Client: The target is a peptidase S24/S26A/S26B/S26C domain-containing protein from Alicyclobacillus.

Target sequence: MDHVHIPTFGIVPSLEVASLEASENAPDLVVKSYAPYRRFAVQIGDDGLDTFGLLEGDYAVFREQRWPNNECQVCLVTLGDEVTMRVIERIDNPEVLLRVSGEKVPTLELAPTDFSIIGVLDGVIRKEFVVLRQPEKLETDWGC

Starting minibinder sequence: GPLTPKEKMFLQLLEIFLKEDKEKRKGMSPEEVVAEFMREFGFDQNDEEFIKLGIEYYRKFFAQ

This is the structural model for those sequences.
Amino acid sequence: MDHVHIPTFGIVPSLEVASLEASENAPDLVVKSYAPYRRFAVQIGDDGLDTFGLLEGDYAVFREQRWPNNECQVCLVTLGDEVTMRVIERIDNPEVLLRVSGEKVPTLELAPTDFSIIGVLDGVIRKEFVVLRQPEKLETDWGC
Amino acid sequence: GPLTPKEKMFLQLLEIFLKEDKEKRKGMSPEEVVAEFMREFGFDQNDEEFIKLGIEYYRKFFAQ
């Protein structure tokens, strides 16, 4: 039985944008998993993707992948220097659609050169089941 | 024949990848560059038609 440590990068909303946290001391999620893929997590900042199972306060786990494999996958996207979460549709078209649940914010139609994807949703973990731990800090040594 | 929509998107994304940091790819074969692209963008790395398409594009426009 293995525990996987997944780094977190702060709180990301979908009804607006945020700056992604790059903190050396940001905590890790500790999860039982057999999936040793590179992953990271953010805390879900609002209800903008609630119909896709993303509820405020829970943790969205993204795999490091720069384009979705299938229609209607939730992705962590950058718009300039800011991040948000969007459902990506029409992924084989010259321009794709970026939307949230319902019509809570306007759907964007963008070319791949107008934004970036830094993660594709791999799972959601309920906040009640999350253990946050500070990463091991490499200072001097602990046994030398 | 003409490229399918998926092939056009593949090449669009490959072009974005290739323009990012040429120094990271120094010394890599075309096959290695395309494989890394396909891995990062989630394309099936066993798709021989896309592999061939990517290598042809890279050699024609970006390889030095």
């Amino acid at each position: 039985m293995d525990h996987v440590h997944i780094p977190t990068f702060g709180i990301v909303p979908s009804l607006e944008v945020a700056s992604l946290e790059a903190s050396e001391n940001a905590p890790d999620l500790v999860v039982k998993s057999y999936a040793p893929y590179r992953r990271f997590a953010v805390q879900i900042g609002d209800d903008g993707l609630d119909t896709f199972g993303l509820l405020e306060g829970d943790y969205a786990v993204f795999r490091e992948q720069r384009w979705p494999n299938n229609e209607c996958q939730v992705c962590l996207v950058t718009l300039g220097d800011e991040v948000t979460m969007r459902v990506i549709e029409r992924i084989d078209n010259p321009e794709v659609l970026l939307r949230v649940s319902g019509e809570k914010v306007p759907t964007l139609e963008l070319a791949p050169t107008d934004f970036s994807i830094i993660g594709v949703l791999d799972g959601v973990i309920r906040k009640e089941f999350v253990v946050l731990r500070q990463p091991e800090k490499l200072e001097t040594d602990w046994g030398c | 024949g003409p490229l399918t929509p998926k092939e056009k998107m593949f090449l669009q994304l490959l072009e974005i990848f290739l323009k990012e940091d040429k120094e990271k790819r120094k010394g890599m074969s075309p096959e290695e560059v395309v494989a890394e692209f396909m891995r990062e963008f989630g394309f099936d790395q066993n798709d021989e038609e896309f592999i061939k398409l990517g290598i042809e594009y890279y050699r024609k426009f970006f390889a030095q």

Consultant: Every structure and binding effect here is inferred by computation, not observed in an experiment.

Client: The first trial is K52E in the binder. What happens?

Consultant: Predicted binding improves, and K52E is carried forward. This position in helix 4 makes no lasting contact with the target as either lysine or glutamate, so the contacts don't explain the gain.

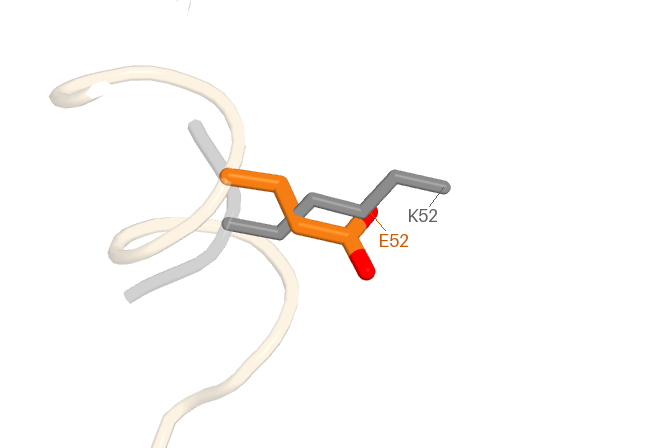
K52E, with no target residue near enough to draw; close-ups show the old side chain in gray, the new one in orange and target residues in blue. Each close-up shows one of several predicted models, with close polar atoms joined by dashes; a bond that most other predictions lack is treated as absent in the text.

Client: What does F41Y do to that running best?

Consultant: It greatly reduces predicted binding. The binder's F41, in helix 3, rests against the target's R66 and W67. Tyrosine keeps that packing and adds a hydrogen bond to R66. Its hydroxyl may cost more to accommodate in a partly buried spot than the bond repays.

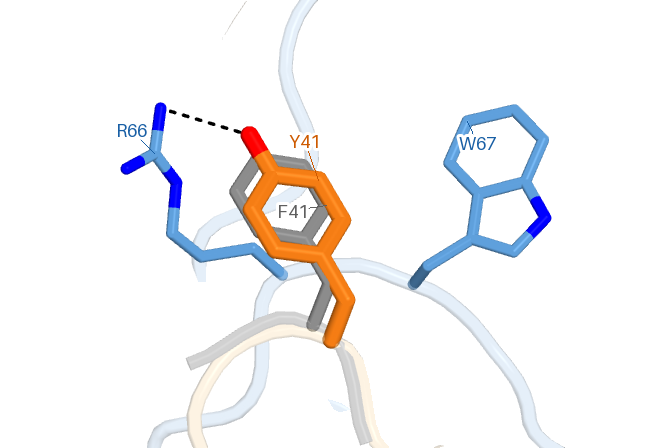
F41Y with the target's R66 and W67.

Client: How about K6I+I16Q+F41L?

Consultant: Predicted binding falls sharply, and the variant has no reliable placement on the target. In the running best, K6 and I16 of helix 1 lie against the target's D92 and its P112 and T113, respectively, while F41 meets R66 and W67. Losing both a hydrophobic side chain and an aromatic ring could weaken the packing, but no single mutation can be blamed.

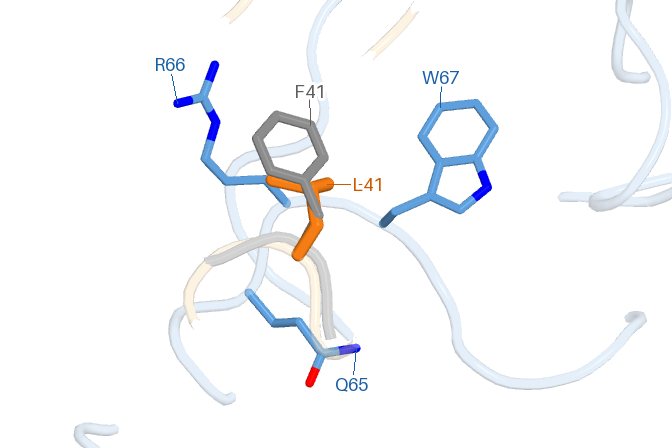
F41L, with the variant laid onto the earlier design's pose, beside the target's Q65, R66 and W67.

Client: And P5K+Q12V+E15K?

Consultant: Predicted binding is much reduced, with no trustworthy bound arrangement. All of these sit in helix 1, where P5 grazes the target's D92, Q12 leans on its P112, and E15 has no persistent contact. The added positive charge or valine's poor fit to a helix might matter, but this trial cannot separate them.

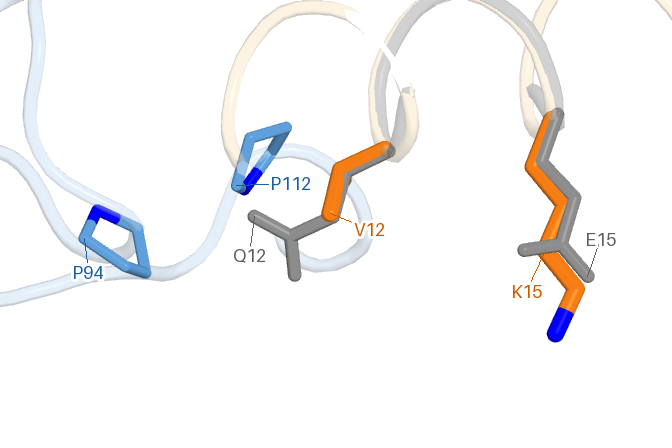
Q12V and E15K, with the variant laid onto the earlier design's pose, near the target's P94 and P112.

Client: What comes of M9R+K22P+G27K?

Consultant: Predicted binding is improved, and all three mutations join the running best. In helix 1, M9 packs against the target's W67. Arginine keeps that contact, reaches D92 and P112, and hydrogen-bonds to the backbone of I91 and N93, although the binder's L13 loses touch with P112.

Arginine plausibly suits this spot because its long stem can lie on tryptophan while its tip donates hydrogen bonds to a loop's carbonyls. Positions 22 and 27, in helix 2, have no stable target contact before or after, but this trial alone cannot divide the credit.

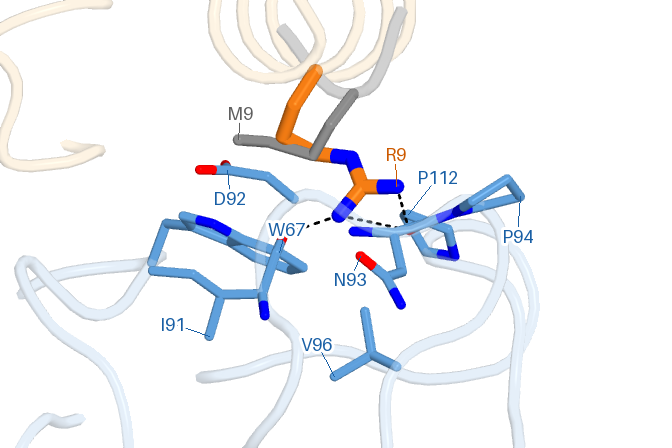
M9R among the target's W67, I91, D92, N93, P94, V96 and P112.

Client: What is the effect of E20Q?

Consultant: A large reduction in predicted binding. E20, in helix 1, forms a salt bridge with the target's R66, while glutamine offers only a neutral hydrogen bond. The side chains are nearly the same size, which suggests that the negative charge is what counts.

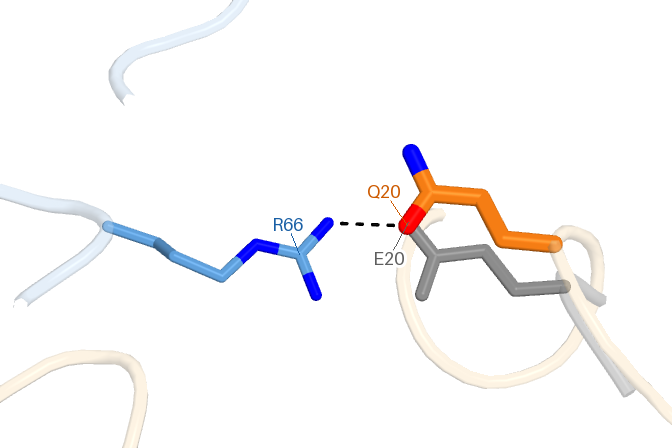
E20Q beside the target's R66.

Client: How does G42H fare?

Consultant: Predicted binding drops steeply. G42, in a binder loop, hydrogen-bonds through its backbone to the target's N69. Histidine also bonds to N69 and packs against it and Q65. Those contacts don't account for the loss; perhaps the loop needs a backbone shape that glycine adopts more easily.

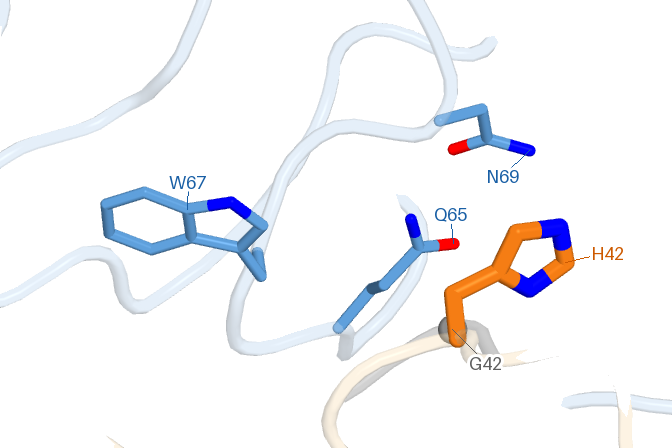
G42H with the target's Q65, W67 and N69.

Client: What about E7Q?

Consultant: It improves predicted binding and becomes part of the running best. Neither side chain at this helix 1 position touches the target consistently. A negative charge disappears, but the contacts give no reason why that should help.

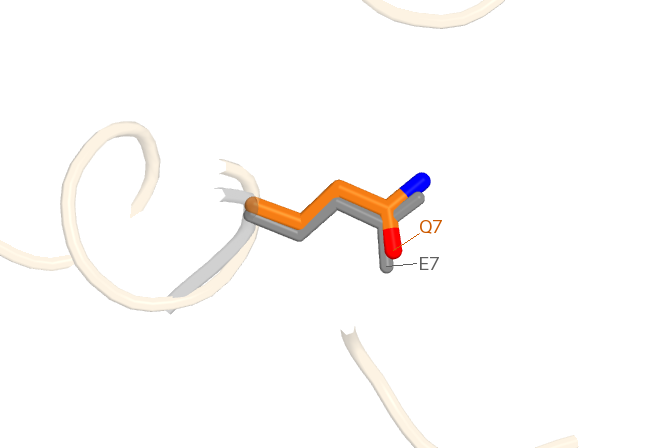
E7Q, with no target residue close enough to be drawn.

Client: Suppose the running best takes K6R+R9Q+Q12D.

Consultant: Then predicted binding is reduced. At position 6, packing on the target's D92 becomes a salt bridge. Q9 keeps the backbone bonds to I91 and N93 and both packs on and hydrogen-bonds to W67, but no longer lies against D92 or P112. D12 also lets go of P112, while the binder's L13 picks it up. The shorter side chains at 9 and 12 may give up more than the salt bridge supplies, though their effects are mixed together.

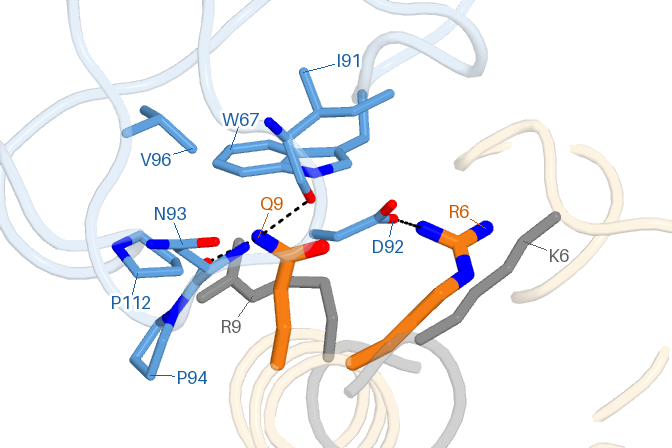
R9Q and K6R with the target's W67, I91, D92, N93, P94, V96 and P112.

Client: Where does R9D+E20Y+F41W lead?

Consultant: To far weaker predicted binding, without a dependable pose. Aspartate lacks R9's reach and would bring negative charge near the target's D92. Tyrosine cannot replace E20's salt bridge to R66, and tryptophan may crowd the space F41 fills beside R66 and W67. Any of these could contribute.

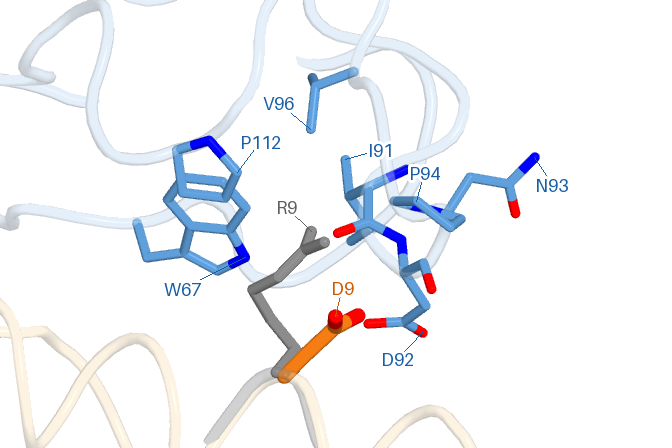
R9D, with the variant laid onto the earlier design's pose, among the target's W67, I91, D92, N93, P94, V96 and P112.

Client: How does Q12V+I16L+E20Y compare?

Consultant: Predicted binding is greatly reduced, and where the variant would sit is uncertain. The mutations reshape the side chains covering the target's P112 and T113 and remove E20's charge opposite R66. Since E20Q is costly alone, the lost charge is a reasonable suspect, but Q12V and I16L are not cleared.

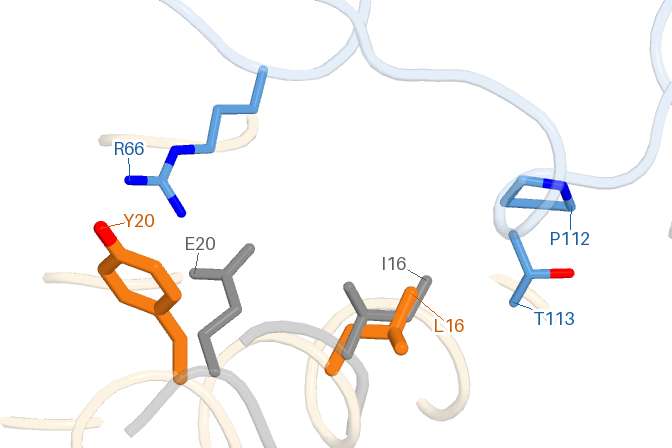
I16L and E20Y with the target's R66, P112 and T113.

Client: What happens with P5N+E40F+F41E?

Consultant: Predicted binding declines heavily, and no convincing complex emerges. In the running best, E40 of helix 3 holds the target's R66 by a salt bridge and a backbone-to-backbone hydrogen bond. The variant removes that acid, puts a charge where F41's ring meets W67, and changes P5 at the edge of D92. Swapping the charged and oily positions probably suits neither, although the mutations are not tested apart.

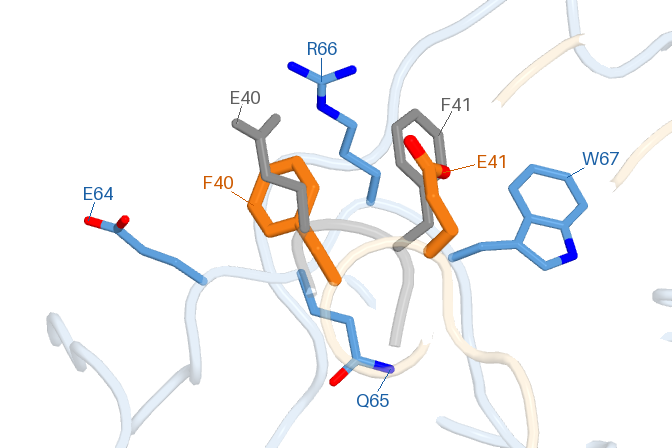
E40F and F41E beside the target's E64, Q65, R66 and W67.

Client: And L13K?

Consultant: It sharply reduces predicted binding and leaves the pose unresolved. L13, in helix 1, nestles against the target's W67. Lysine would put a charge into that hydrophobic contact, likely at a high cost in lost interactions with water.

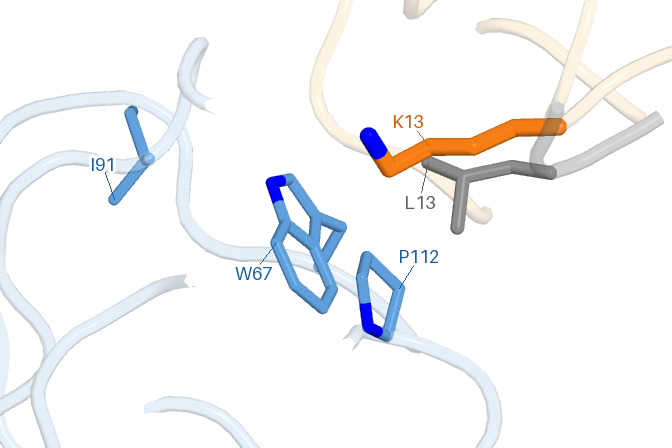
L13K with the target's W67, I91 and P112.

Client: What does F41I give?

Consultant: Much lower predicted binding. Isoleucine still touches the target's W67 but loses R66. The binder's E40 now packs on R66 and its P5 on D92, while its R25 comes close to R66, positive against positive. Hydrophobicity alone seems insufficient: phenylalanine's flat ring may be needed to support the arginine.

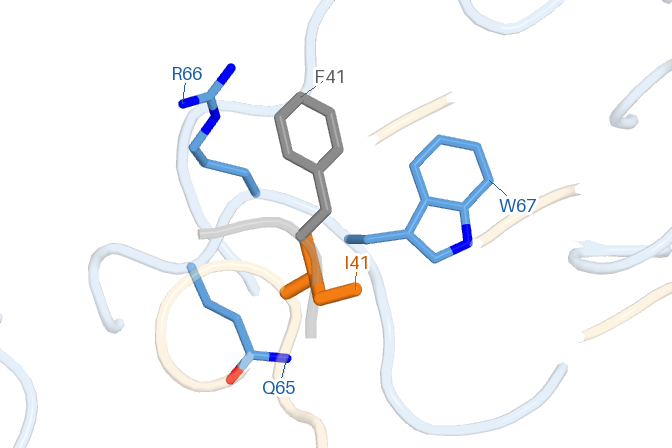
F41I with the target's Q65, R66 and W67.

Client: How does L13Y turn out?

Consultant: The reduction in predicted binding is large. Tyrosine keeps the target's W67 and adds P112, but its neighbours shift. The binder's R9 gains a salt bridge to D92 while losing P112 and its bond to the N93 backbone, and I16 comes off T113. Taken with L13K, this suggests that the position wants a compact, nonpolar side chain.

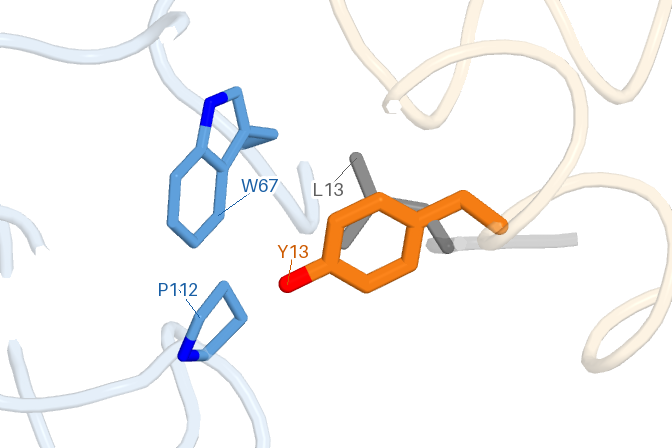
L13Y beside the target's W67 and P112.

Client: What about R9Y?

Consultant: Predicted binding is far below that of the running best. Tyrosine packs only against the target's D92, giving up W67, P112 and the backbone bonds to I91 and N93, though the binder's L13 regains P112. A rigid ring apparently cannot follow arginine's path to the loop.

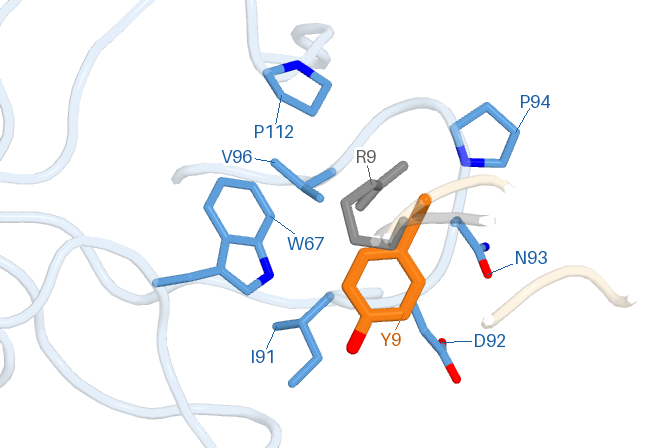
R9Y among the target's W67, I91, D92, N93, P94, V96 and P112.

Client: What does E15K do by itself?

Consultant: It reduces predicted binding. Neither residue at this helix 1 position holds a contact with the target, so the interface offers no direct explanation. Reversing the charge might affect the binder's own stability or its longer-range electrostatics.

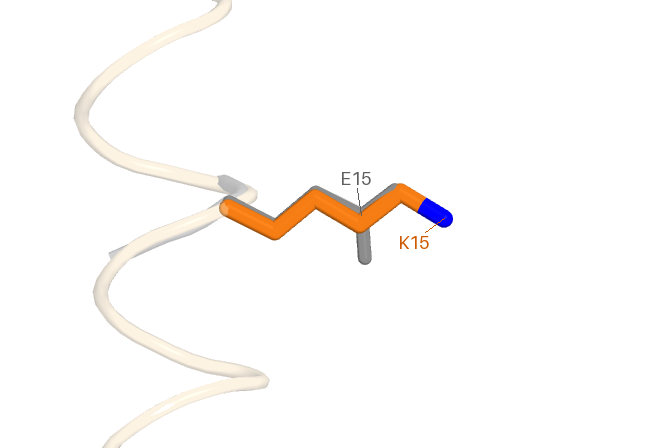
E15K, with no target residue within drawing range.

Client: And R9M, which restores the starting residue?

Consultant: Predicted binding goes down. Methionine packs on the target's W67 and D92 but cannot make arginine's hydrogen bonds to I91 and N93. It also loses P112, which the binder's L13 takes up. Because K22P and G27K stay in place, this isolates position 9 and supports arginine as a contributor to the earlier gain.

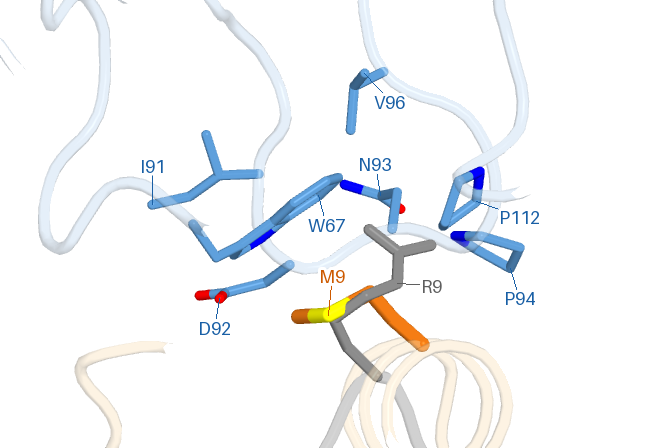
R9M with the target's W67, I91, D92, N93, P94, V96 and P112.

Client: How does G42Y do?

Consultant: Predicted binding is reduced. Tyrosine lies against the target's Q65 and N69, and the binder's E40 gains packing on R66, but glycine's backbone bond to N69 is gone. As with histidine, extra contact does not pay, which fits a loop that prefers glycine.

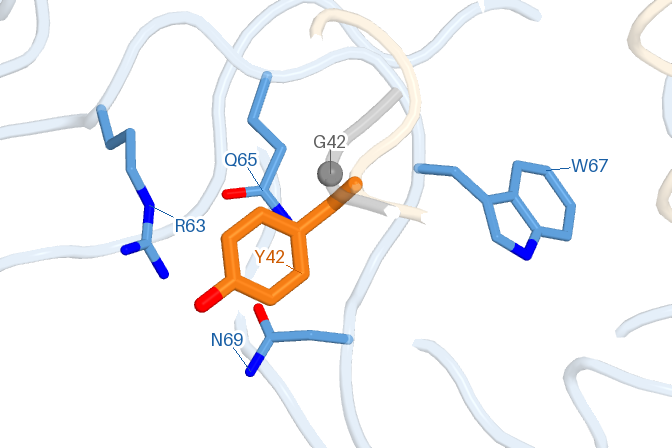
G42Y beside the target's R63, Q65, W67 and N69.

Client: Which design is the best overall?

Consultant: The one carrying E7Q+M9R+K22P+G27K+K52E. Its predicted binding is greatly improved over the start, and its interface is modelled with confidence.

Final sequence: GPLTPKQKRFLQLLEIFLKEDPEKRKKMSPEEVVAEFMREFGFDQNDEEFIELGIEYYRKFFAQ

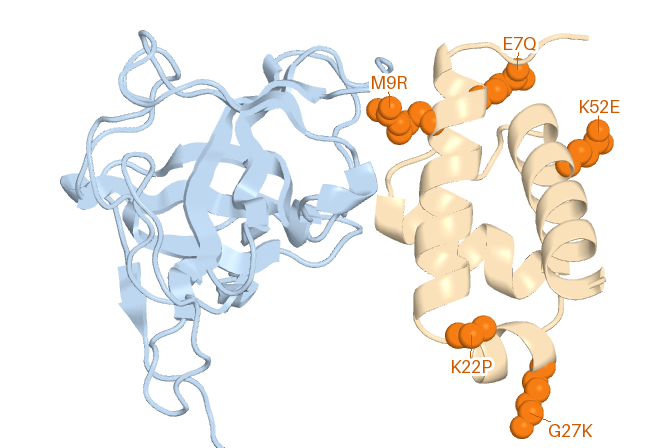
The whole final complex, with the target in pale blue, the binder in pale orange and the side chains that differ from the start as orange spheres.

Client: So what does this target want from a binder?

Consultant: The predictions favor close-fitting nonpolar packing on the target's W67, with polar contacts around it. On the binder, that means a compact leucine at 13 and a plain phenylalanine ring at 41. At 9 they favor arginine, long enough to lie along W67 and hydrogen-bond to the backbone of I91 and N93.

The target's R66 calls for an acid at binder position 20. E40 also pairs with it, though that position is changed only alongside others. Glycine is preferred at 42, where the backbone meets the target's N69. The binder's K6 against D92, Q12 against P112, and I16 against P112 and T113 complete the interface, with their individual importance unsettled. Away from the contacts, the predictions favor Q7, E15 and E52 for reasons that remain unclear.

They argue against charge or extra bulk at 13, neutralizing 20, replacing arginine at 9 with glutamine-containing combinations or with methionine or tyrosine alone, altering the ring at 41, and large side chains at 42. An added hydrogen bond or packing contact often comes with weaker predicted binding here, so each should be weighed against the fit it may disturb.